Engineer: The target is a DUF4440 domain-containing protein from Bacillales, and the binder is an antibody Fv. Here are the starting sequences.

Target: MRFYERNGQKKDSNKGDTMEELTKLLKSQEEALLTAEVRTSLDRLSELLDDDFFEFGSSGTVIHKEDVFAENQKTVPHWKLSHFQVRMLAVDTALATYFIINKNSGRRTLRSSIWQNKQGKWKMVFHQGTVTKWDPEQLNSLLT

Starting binder, VH then VL: VH: QVQLQQSGAELVRPGTSVKISCKASGYSVKHLIIGWVKQRPGHGLEWIGDIRMRHGNPNYNEKFKGKATLTADTSSSTAYMQLSSLTSEDSAVYFCATRQRGKSYWGQGTTLTVSS VL: DIQMTQSSSSFSVSLGDRTTITCKASEDIDSRVAWFQQKPGNAPRLLISGANMLQTGVPSRFSGSGSGKDYTLSITSLQTEDVATYYCQQRAEHHTTFGGGTKLEIK

Backbone model:
């Protein structure tokens, strides 16, 4: 899949697998947000979360950036992330979708995030988690 | 670090209003949630409500709706609590407080005396 | 609203003793409880969050435990500086509430 074309042109003069590079970057940023190290660092959270970030948590709560900043989440579940995909919604806006297993509880969630490029940095503006009973094999068949 | 500085003690008459301020300073104060707590002898600590500094969105204890009005001035990093229709029951020490990275930060308290 | 009840309003205890302060919630709060210490003339100080997570700089003689509706703050080897009033707070809903407080005095 390619980035958006500009001015009707189909080629980006510079490159190759820009979509693969963005996917790897956003996956690594999503994984960073799942760590206690990042969750306890205001500087790292500020680099990853937009000032107007909010989320619909999988338990039905609404969480804003200031709620994340108030916490000191030194302990996080053992997460397993899979089926990470990125789709461009606009030249500076990406939708990330993926699947998470909480390996401590077995709880499974479908995830979506909207990322925006702000001055050369990709920041999360929105996240939503949805509890599901599907397993990874069922997701494989549905995504083909 | 966050520091909270409250306005000084108030002596007021019943039936009037008062406005107490809480100025935040330190790191990332635009993303604070400022809570307000009432303390008087025999009643311990009562949560009045809180306000999100960035957007000025208040949240109230139902007991204090109509009594307390919470506002915020993001540009000066100052939260306000207005108490209306004052009675002797409103005589208390009022604290503002916040959390950042699991740590608590409290203002020094503002003593309100409602006297006829 | 979730009510928080501290059954004792005051205790007289001896230096070096172990003391427990209890707090009961009106419904299950899933360990979303905090404990505060307050000395006269001062703002409250957070000791413990999440029922058992000791805050940085709080002496290890303080500990918290409990689950469901029932929570306990324990102080082992009581010191003179531990004379204070102790409050529990539920953080299970955004309409947070405090217990009535327990005053700890040296006999």
């Amino acid at each position: 899949m390619r980035f958006y074309e500009r001015n009707g042109q189909k080629k980006d003069s510079n490159k190759g697998d820009t979509m693969e590079e963005l996917t790897k970057l956003l996956k690594s940023q999503e994984e960073a947000l799942l760590t206690a190290e990042v969750r306890t660092s205001l500087d790292r959270l500020s680099e990853l979360l937009d000032d107007d970030f909010f989320e619909f948590g999988s338990s039905g709560t609404v969480i804003h950036k200031e709620d994340v900043f108030a916490e000191n989440q030194k302990t996080v579940p053992h997460w397993k992330l899979s089926h990470f995909q990125v789709r461009m919604l606009a030249v500076d806006t990406a939708l990330a979708t993926y699947f998470i297993i909480n390996k401590n509880s077995g709880r499974r969630t479908l995830r979506s995030s909207i990322w925006q490029n702000k001055q050369g940095k990709w920041k999360m503006v929105f996240h939503q988690g949805t509890v599901t009973k599907w397993d990874p094999e069922q997701l494989n068949s549905l995504l083909t | 670090q966050v520091q909270l500085q409250q306005s000084g003690a108030e002596l007021v008459r019943p039936g009037t209003s008062v406005k107490i301020s809480c100025k935040a300073s330190g790191y990332s104060v635009k993303h604070l949630i400022i809570g307000w707590v009432k303390q008087r002898p025999g009643h311990g600590l009562e949560w009045i409500g809180d306000i999100r500094m960035r957007h000025g969105n208040p949240n109230y204890n139902e007991k204090f709706k109509g009594k307390a009005t919470l506002t915020a001035d993001t540009s000066s990093s100052t939260a306000y609590m207005q108490l209306s229709s004052l009675t002797s029951e409103d005589s208390a020490v009022y604290f503002c407080a916040t959390r950042q990275r699991g740590k608590s930060y409290w203002g020094q308290g503002t003593t309100l005396t409602v006297s006829s | 609203d979730i009510q928080m009840t501290q059954s004792s309003s005051s205790f007289s205890v001896s230096l070096g003793d172990r003391t427990t302060i209890t707090c009961k919630a009106s419904e299950d709060i899933d360990s979303r409880v905090a404990w505060f210490q307050q000395k006269p003339g001062n703002a409250p100080r957070l000791l413990i969050s999440g029922a058992n997570m000791l805050q940085t700089g709080v002496p290890s003689r303080f500990s918290g435990s409990g689950s469901g509706k029932d929570y306990t703050l324990s102080i082992t080897s009581l010191q003179t500086e531990d004379v204070a009033t102790y409050y529990c707070q539920q953080r299970a809903e955004h309409h947070t509430t405090f217990g009535g407080g327990t005053k700890l005095e040296i006999k």

Residues are numbered sequentially along each chain. Where does the binder sit?

Analyst: On a patch built from target helix residues, including Leu42, Asp43, Lys65, Glu66, Asp67, Phe69 and Ala70, plus loop residues such as Asp51, Asp52 and Glu71. The patch mixes many acidic side chains with a few greasy ones. All the main modelled contacts come from VH. In CDR-H1, Tyr27, Ser28, Lys30, His31 and Ile33 touch the target; in CDR-H2, Arg52 and Arg54 face the acids; in CDR-H3, Arg99 to Gly102 run past Leu42, Phe69, Ala70 and Glu71.

Engineer: How far can I trust the outcomes?

Analyst: The structures are computed, and each effect on binding is also a computed judgment, drawn from how a structure prediction model rated the interface. Nothing here is measured.

Engineer: Start in CDR-H1. VH Ile33 rests against target Glu66. Would I33L disrupt binding to the target?

Analyst: No, predicted binding looks undisturbed, and the starting design stays the current lead. Leu33 makes only slight contact with Glu66 and Asp67. Nearby, VH Arg52 loses its salt bridge with Asp67 but gains contact with His64, and Arg54 loses its hydrogen bond to the Asp51 backbone. The two side chains are similar in size and greasiness, which probably explains the small effect.

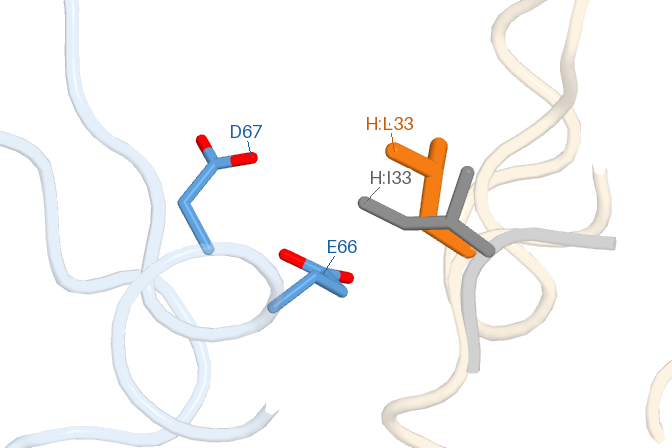
Close-up of VH I33L, with the old side chain in gray, the new one in orange and target residues Glu66 and Asp67 in blue. Dashes in these pictures mark polar contacts in a single prediction; only those that persist from model to model count as bonds in the text.

Engineer: Now CDR-H3. VH Gln100 lies against target Leu42. Is binding to the target diminished in the Q100S variant?

Analyst: Yes, it is predicted to be greatly diminished, so Gln100 stays. Ser100 has only faint contact with Leu42, Phe69 and Ala70. The change also reaches CDR-H1 and CDR-H2: His31 loses its hydrogen bond and its packing with Asp51, and Arg52 no longer rests on Glu66. Serine is probably too short to cover Leu42 as glutamine does.

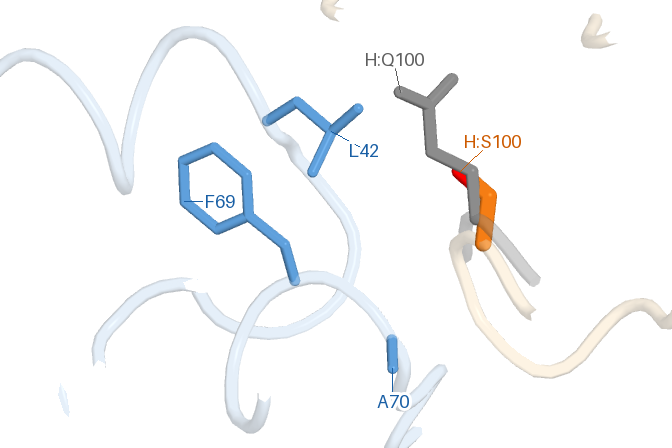
Close-up of VH Q100S with target residues Leu42, Phe69 and Ala70.

Engineer: Next door, VH Arg99 forms a salt bridge with target Glu71. Tell me if R99T compromises binding.

Analyst: No, binding is predicted to stay intact, at about the level of the current lead, which is kept. Thr99 gives up the salt bridge and sits against Ala70 instead, while the backbone of Arg101 picks up a hydrogen bond to Asn72. A small side chain beside a small alanine may offset the lost charge pair.

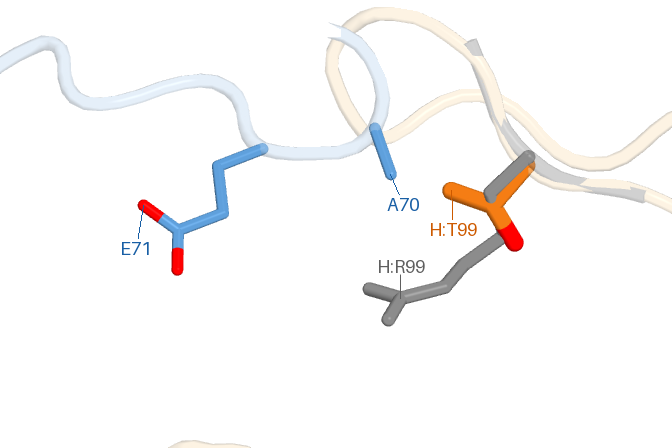
Close-up of VH R99T with target residues Ala70 and Glu71.

Engineer: VH Gly102 has no side chain, but its backbone hydrogen-bonds with the backbone of target Ala70. How would G102I change the interaction with the target?

Analyst: It is predicted to weaken it severely, and Gly102 is kept. The model finds no docked arrangement it trusts, so there are no new contacts to interpret. Isoleucine puts a bulky side chain where there was none, which plausibly leaves too little room for this close backbone pairing.

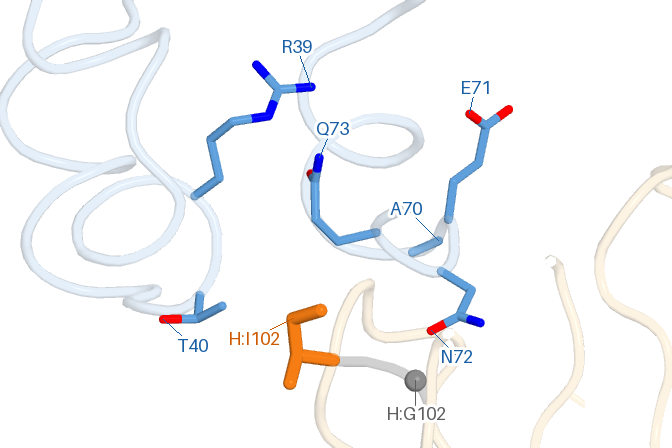
Close-up of VH G102I with target residues Arg39, Thr40, Ala70, Glu71, Asn72 and Gln73.

Engineer: On to CDR-H2. VH Arg54 forms salt bridges with target Asp51 and Asp52, packs against Asp51 and hydrogen-bonds to its backbone. Does R54N reduce binding to the target?

Analyst: Yes, the predicted reduction is large, and Arg54 stays in the current lead. The variant has no reliable docked pose. Asparagine is shorter and uncharged, so it can't form salt bridges with the two aspartates; that loss is the likely reason.

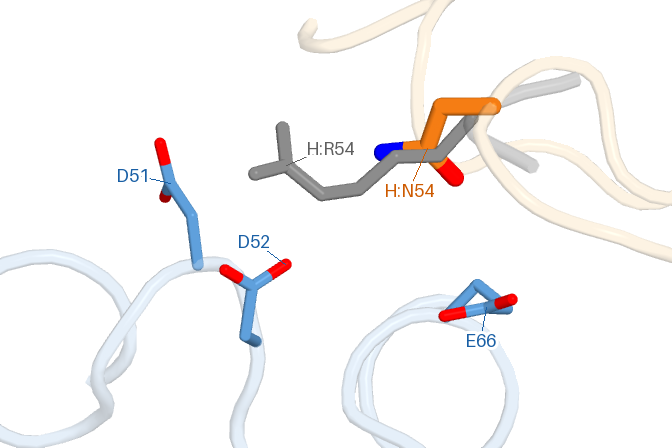
Close-up of VH R54N, laid onto the earlier design's pose, with target residues Asp51, Asp52 and Glu66.

Engineer: The other CDR-H2 arginine, VH Arg52, packs on target Glu66 and forms salt bridges with Glu66 and Asp67. Does R52F do anything to binding at all?

Analyst: Yes, it is predicted to weaken it sharply, so Arg52 remains. Again the model can't place the variant with confidence. Phenylalanine is large but carries no charge, so it probably can't replace an arginine facing two acids.

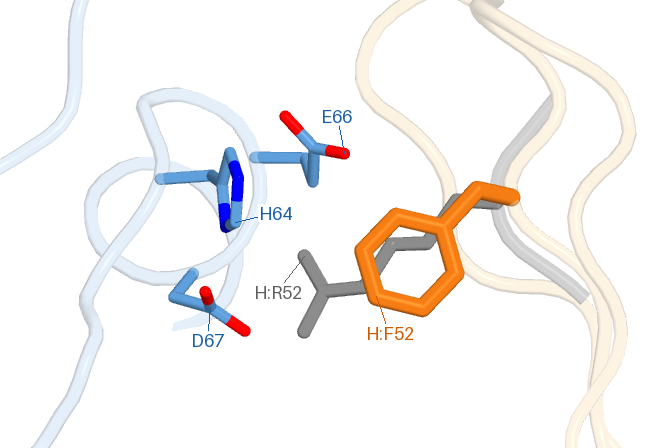
Close-up of VH R52F, laid onto the earlier design's pose, with target residues His64, Glu66 and Asp67.

Engineer: Back to VH Gln100 and its contact with target Leu42. Would Q100P disrupt binding to the target?

Analyst: Yes, predicted binding is badly disrupted, and the current lead is unchanged. No dependable pose emerges. Proline is compact and stiffens the backbone, so it may both cover Leu42 poorly and disturb the CDR-H3 loop.

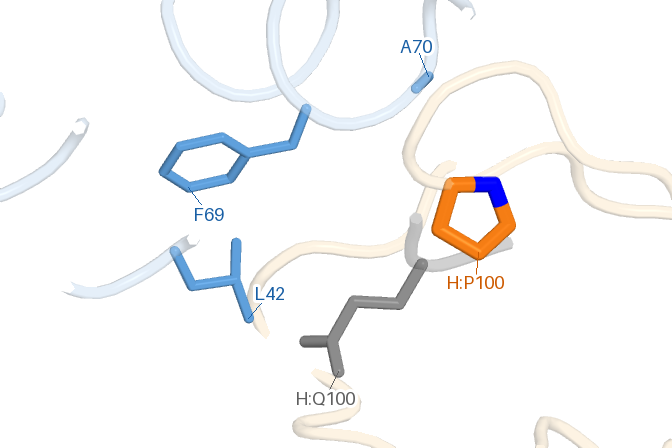
Close-up of VH Q100P with target residues Leu42, Phe69 and Ala70.

Engineer: VH Arg99 again, with its salt bridge to target Glu71. Is binding to the target diminished in the R99M variant?

Analyst: Yes, it is predicted to be diminished, though less drastically than in the designs that lost their pose. Arg99 is kept. Met99 settles against Ala70, and the Arg101 backbone gains a hydrogen bond to Asn72, just as with threonine. The lost salt bridge can't be the whole story, since threonine lost it too at little predicted cost. One difference is that His31 loses its hydrogen bond to Asp51 here, but the contacts don't show why.

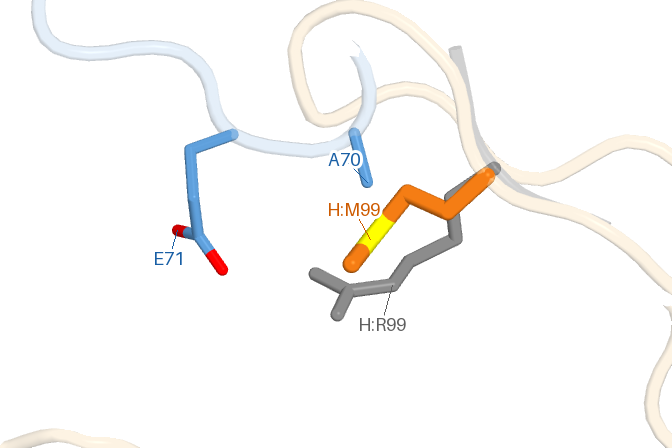
Close-up of VH R99M with target residues Ala70 and Glu71.

Engineer: One more at VH Gln100, which covers target Leu42: a long, charged side chain this time. Tell me if Q100R compromises binding.

Analyst: Yes, binding is predicted to be heavily compromised, and Gln100 stays. The model settles on no credible pose. Arginine is long enough to reach Leu42, so length isn't the obvious problem. Its added positive charge may sit badly in a CDR-H3 that already has arginines at 99 and 101, but that is tentative.

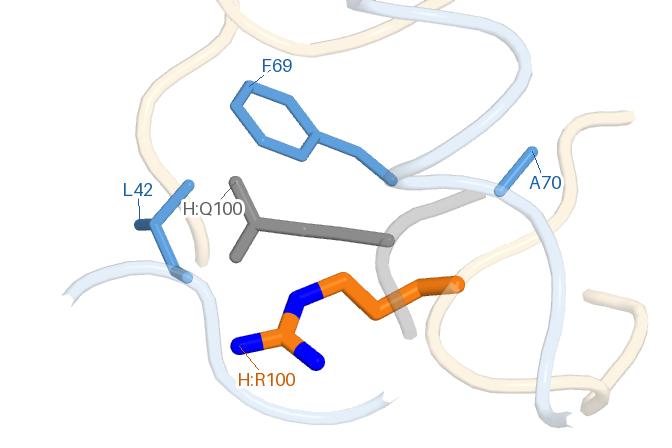
Close-up of VH Q100R with target residues Leu42, Phe69 and Ala70.

Engineer: That brings us to VH Arg101. Its side chain packs on target Leu42, and its backbone hydrogen-bonds with the backbones of Phe69 and Ala70. How would R101L change the interaction with the target?

Analyst: It is predicted to strengthen it, so this design becomes the current lead, with Leu101 carried forward. Leu101 keeps both backbone hydrogen bonds and the contact with Leu42, and adds one with Thr40. Arg52 loses its packing on Glu66. Arg101 had no salt bridge to give up, and a greasy side chain likely suits Leu42 better than a charged one.

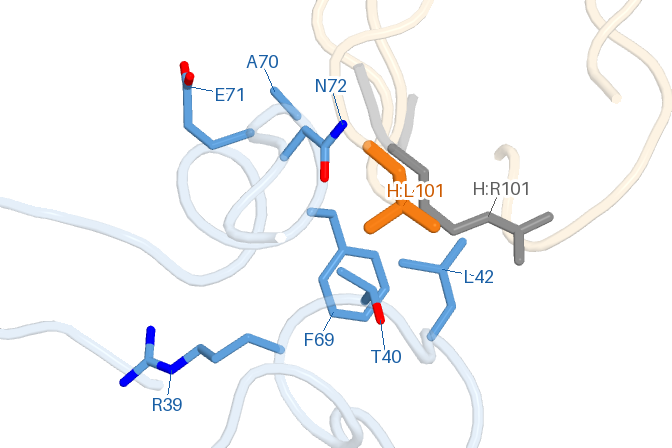
Close-up of VH R101L with target residues Arg39, Thr40, Leu42, Phe69, Ala70, Glu71 and Asn72.

Engineer: With Leu101 in place, VH Gly102 still pairs through its backbone with target Ala70. Does G102P reduce binding to the target?

Analyst: Yes, the model expects a large reduction, and the Leu101 design remains the current lead. As with isoleucine, no trustworthy pose results. Proline adds bulk and restricts the backbone, so it is probably a poor fit where the backbone itself makes the contact.

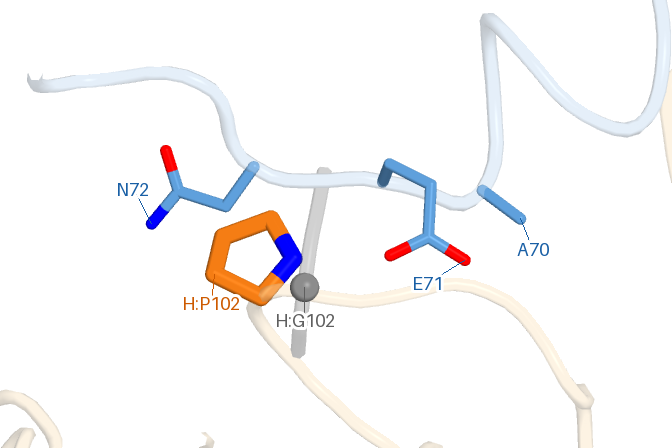
Close-up of VH G102P, laid onto the earlier design's pose, with target residues Ala70, Glu71 and Asn72.

Engineer: VH Leu101 now touches target Thr40 and Leu42, alongside its backbone bonds to Phe69 and Ala70. Does L101F do anything to binding at all?

Analyst: Yes, it is predicted to weaken it, so Leu101 stays. Phe101 actually touches more of the target: Thr40, Ser41, Leu42, Leu45 and Phe69, with the backbone bonds intact. But Gln100 loses its contact with Leu42, and His31 loses both its hydrogen bond and its packing with Asp51. The larger ring may be displacing its neighbors.

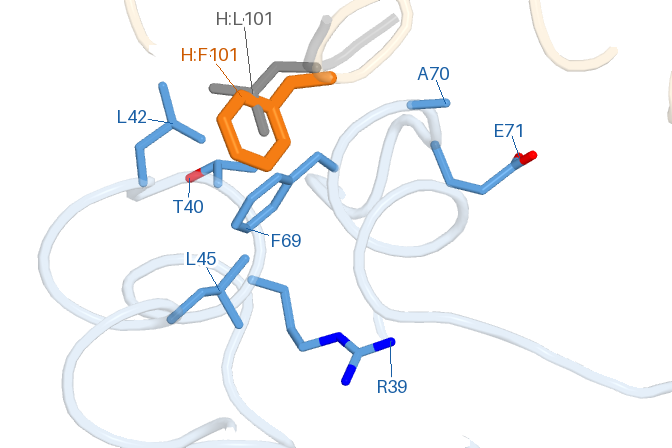
Close-up of VH L101F with target residues Arg39, Thr40, Leu42, Leu45, Phe69, Ala70 and Glu71.

Engineer: Same position and same starting contacts, but a slimmer, flexible side chain. Would L101M disrupt binding to the target?

Analyst: No, predicted binding is essentially undisturbed, and with no gain the current lead keeps Leu101. Met101 touches Thr40, Leu42 and Phe69 and retains the backbone bonds. His31 now hydrogen-bonds to the Asp51 backbone instead of its side chain, and Arg52 packs on Glu66 again. Methionine is also greasy and unbranched, so it likely fills the same space without much disturbance.

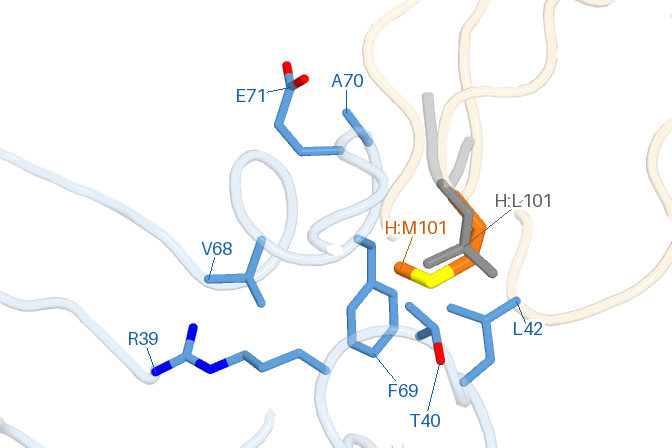
Close-up of VH L101M with target residues Arg39, Thr40, Leu42, Val68, Phe69, Ala70 and Glu71.

Engineer: Back to CDR-H1. VH His31 hydrogen-bonds to target Asp51 and packs on Asp51, Lys65 and Phe69. Is binding to the target diminished in the H31W variant?

Analyst: No; it is predicted to be enhanced, and the design with Trp31 and Leu101 becomes the current lead. Trp31 covers Asp51, Lys65, Glu66 and Phe69. The gain comes despite losses around Asp51: the histidine's hydrogen bond goes, as do the salt bridges from Lys30 and Arg54. The broad aromatic surface probably makes up for them.

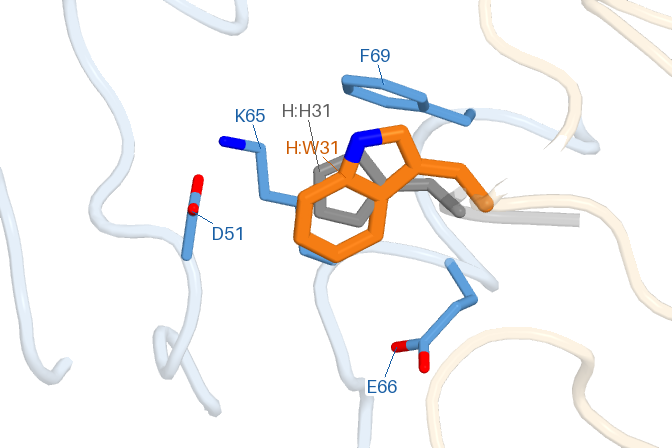
Close-up of VH H31W with target residues Asp51, Lys65, Glu66 and Phe69.

Engineer: VH Gln100 still lies on target Leu42 in this new lead. Tell me if Q100R compromises binding here.

Analyst: No, binding is predicted to hold at about the same level, so the lead keeps Gln100. This time Arg100 is placed against Leu42, as glutamine was. The same mutation did great predicted harm in the starting design. The surroundings now differ at both 31 and 101, and the contacts don't reveal which change makes arginine tolerable.

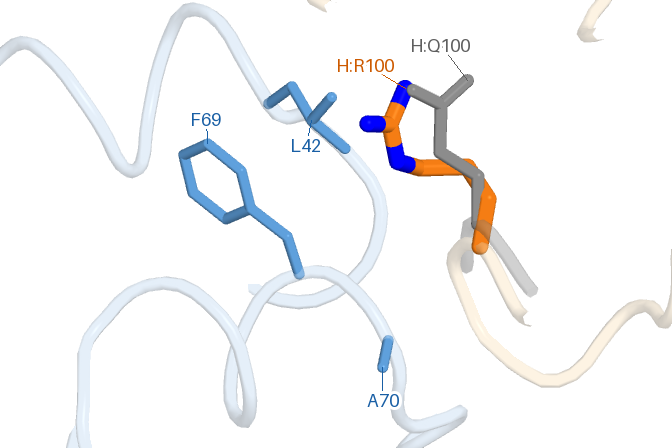
Close-up of VH Q100R, made on the lead with Trp31 and Leu101, with target residues Leu42, Phe69 and Ala70.

Engineer: So which design finishes on top?

Analyst: H31W/R101L in VH, with VL unchanged. It is predicted to bind far better than the starting design, and its modelled interface is confident.

Final binder, VH then VL: VH: QVQLQQSGAELVRPGTSVKISCKASGYSVKWLIIGWVKQRPGHGLEWIGDIRMRHGNPNYNEKFKGKATLTADTSSSTAYMQLSSLTSEDSAVYFCATRQLGKSYWGQGTTLTVSS VL: DIQMTQSSSSFSVSLGDRTTITCKASEDIDSRVAWFQQKPGNAPRLLISGANMLQTGVPSRFSGSGSGKDYTLSITSLQTEDVATYYCQQRAEHHTTFGGGTKLEIK

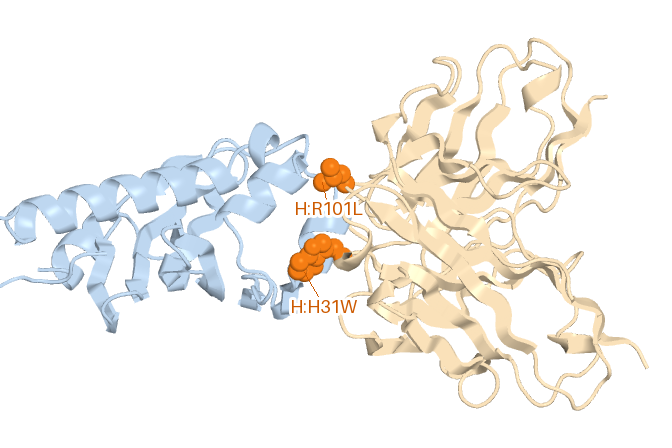
The whole final complex, with the target in pale blue, the binder in pale orange and the side chains that differ from the start as orange spheres.

Engineer: What does this target want from a binder?

Analyst: The predictions favor positive charge in CDR-H2. Arg52 faces Glu66 and Asp67, and Arg54 faces Asp51 and Asp52; the one neutral replacement tried at each was predicted to be very harmful.

At 31, they favor a broad aromatic over histidine, lying across Asp51, Lys65, Glu66 and Phe69. Only tryptophan was tried, so other aromatics remain open. At 33, isoleucine and leucine look interchangeable.

In CDR-H3, position 101 wants a medium-sized greasy side chain against Thr40 and Leu42. Leucine and methionine look equivalent, while phenylalanine appears too disruptive despite its extra contacts. Position 100 needs a side chain that reaches Leu42: keep glutamine, avoid serine and proline, and treat arginine as dependent on its surroundings. Position 102 should stay glycine, since both bulkier residues were predicted to be very damaging beside Ala70.

Position 99 is less clear. Its salt bridge with Glu71 seems dispensable, because threonine holds up, yet methionine is predicted to be worse.

Engineer: And the general lesson?

Analyst: Match charge to the acids, put grease on Leu42, and leave room where the backbone makes the contact. A side chain that touches more of the target isn't a better one if it costs its neighbors their contacts, although Trp31 suggests some losses can be repaid. All of this still awaits an experiment.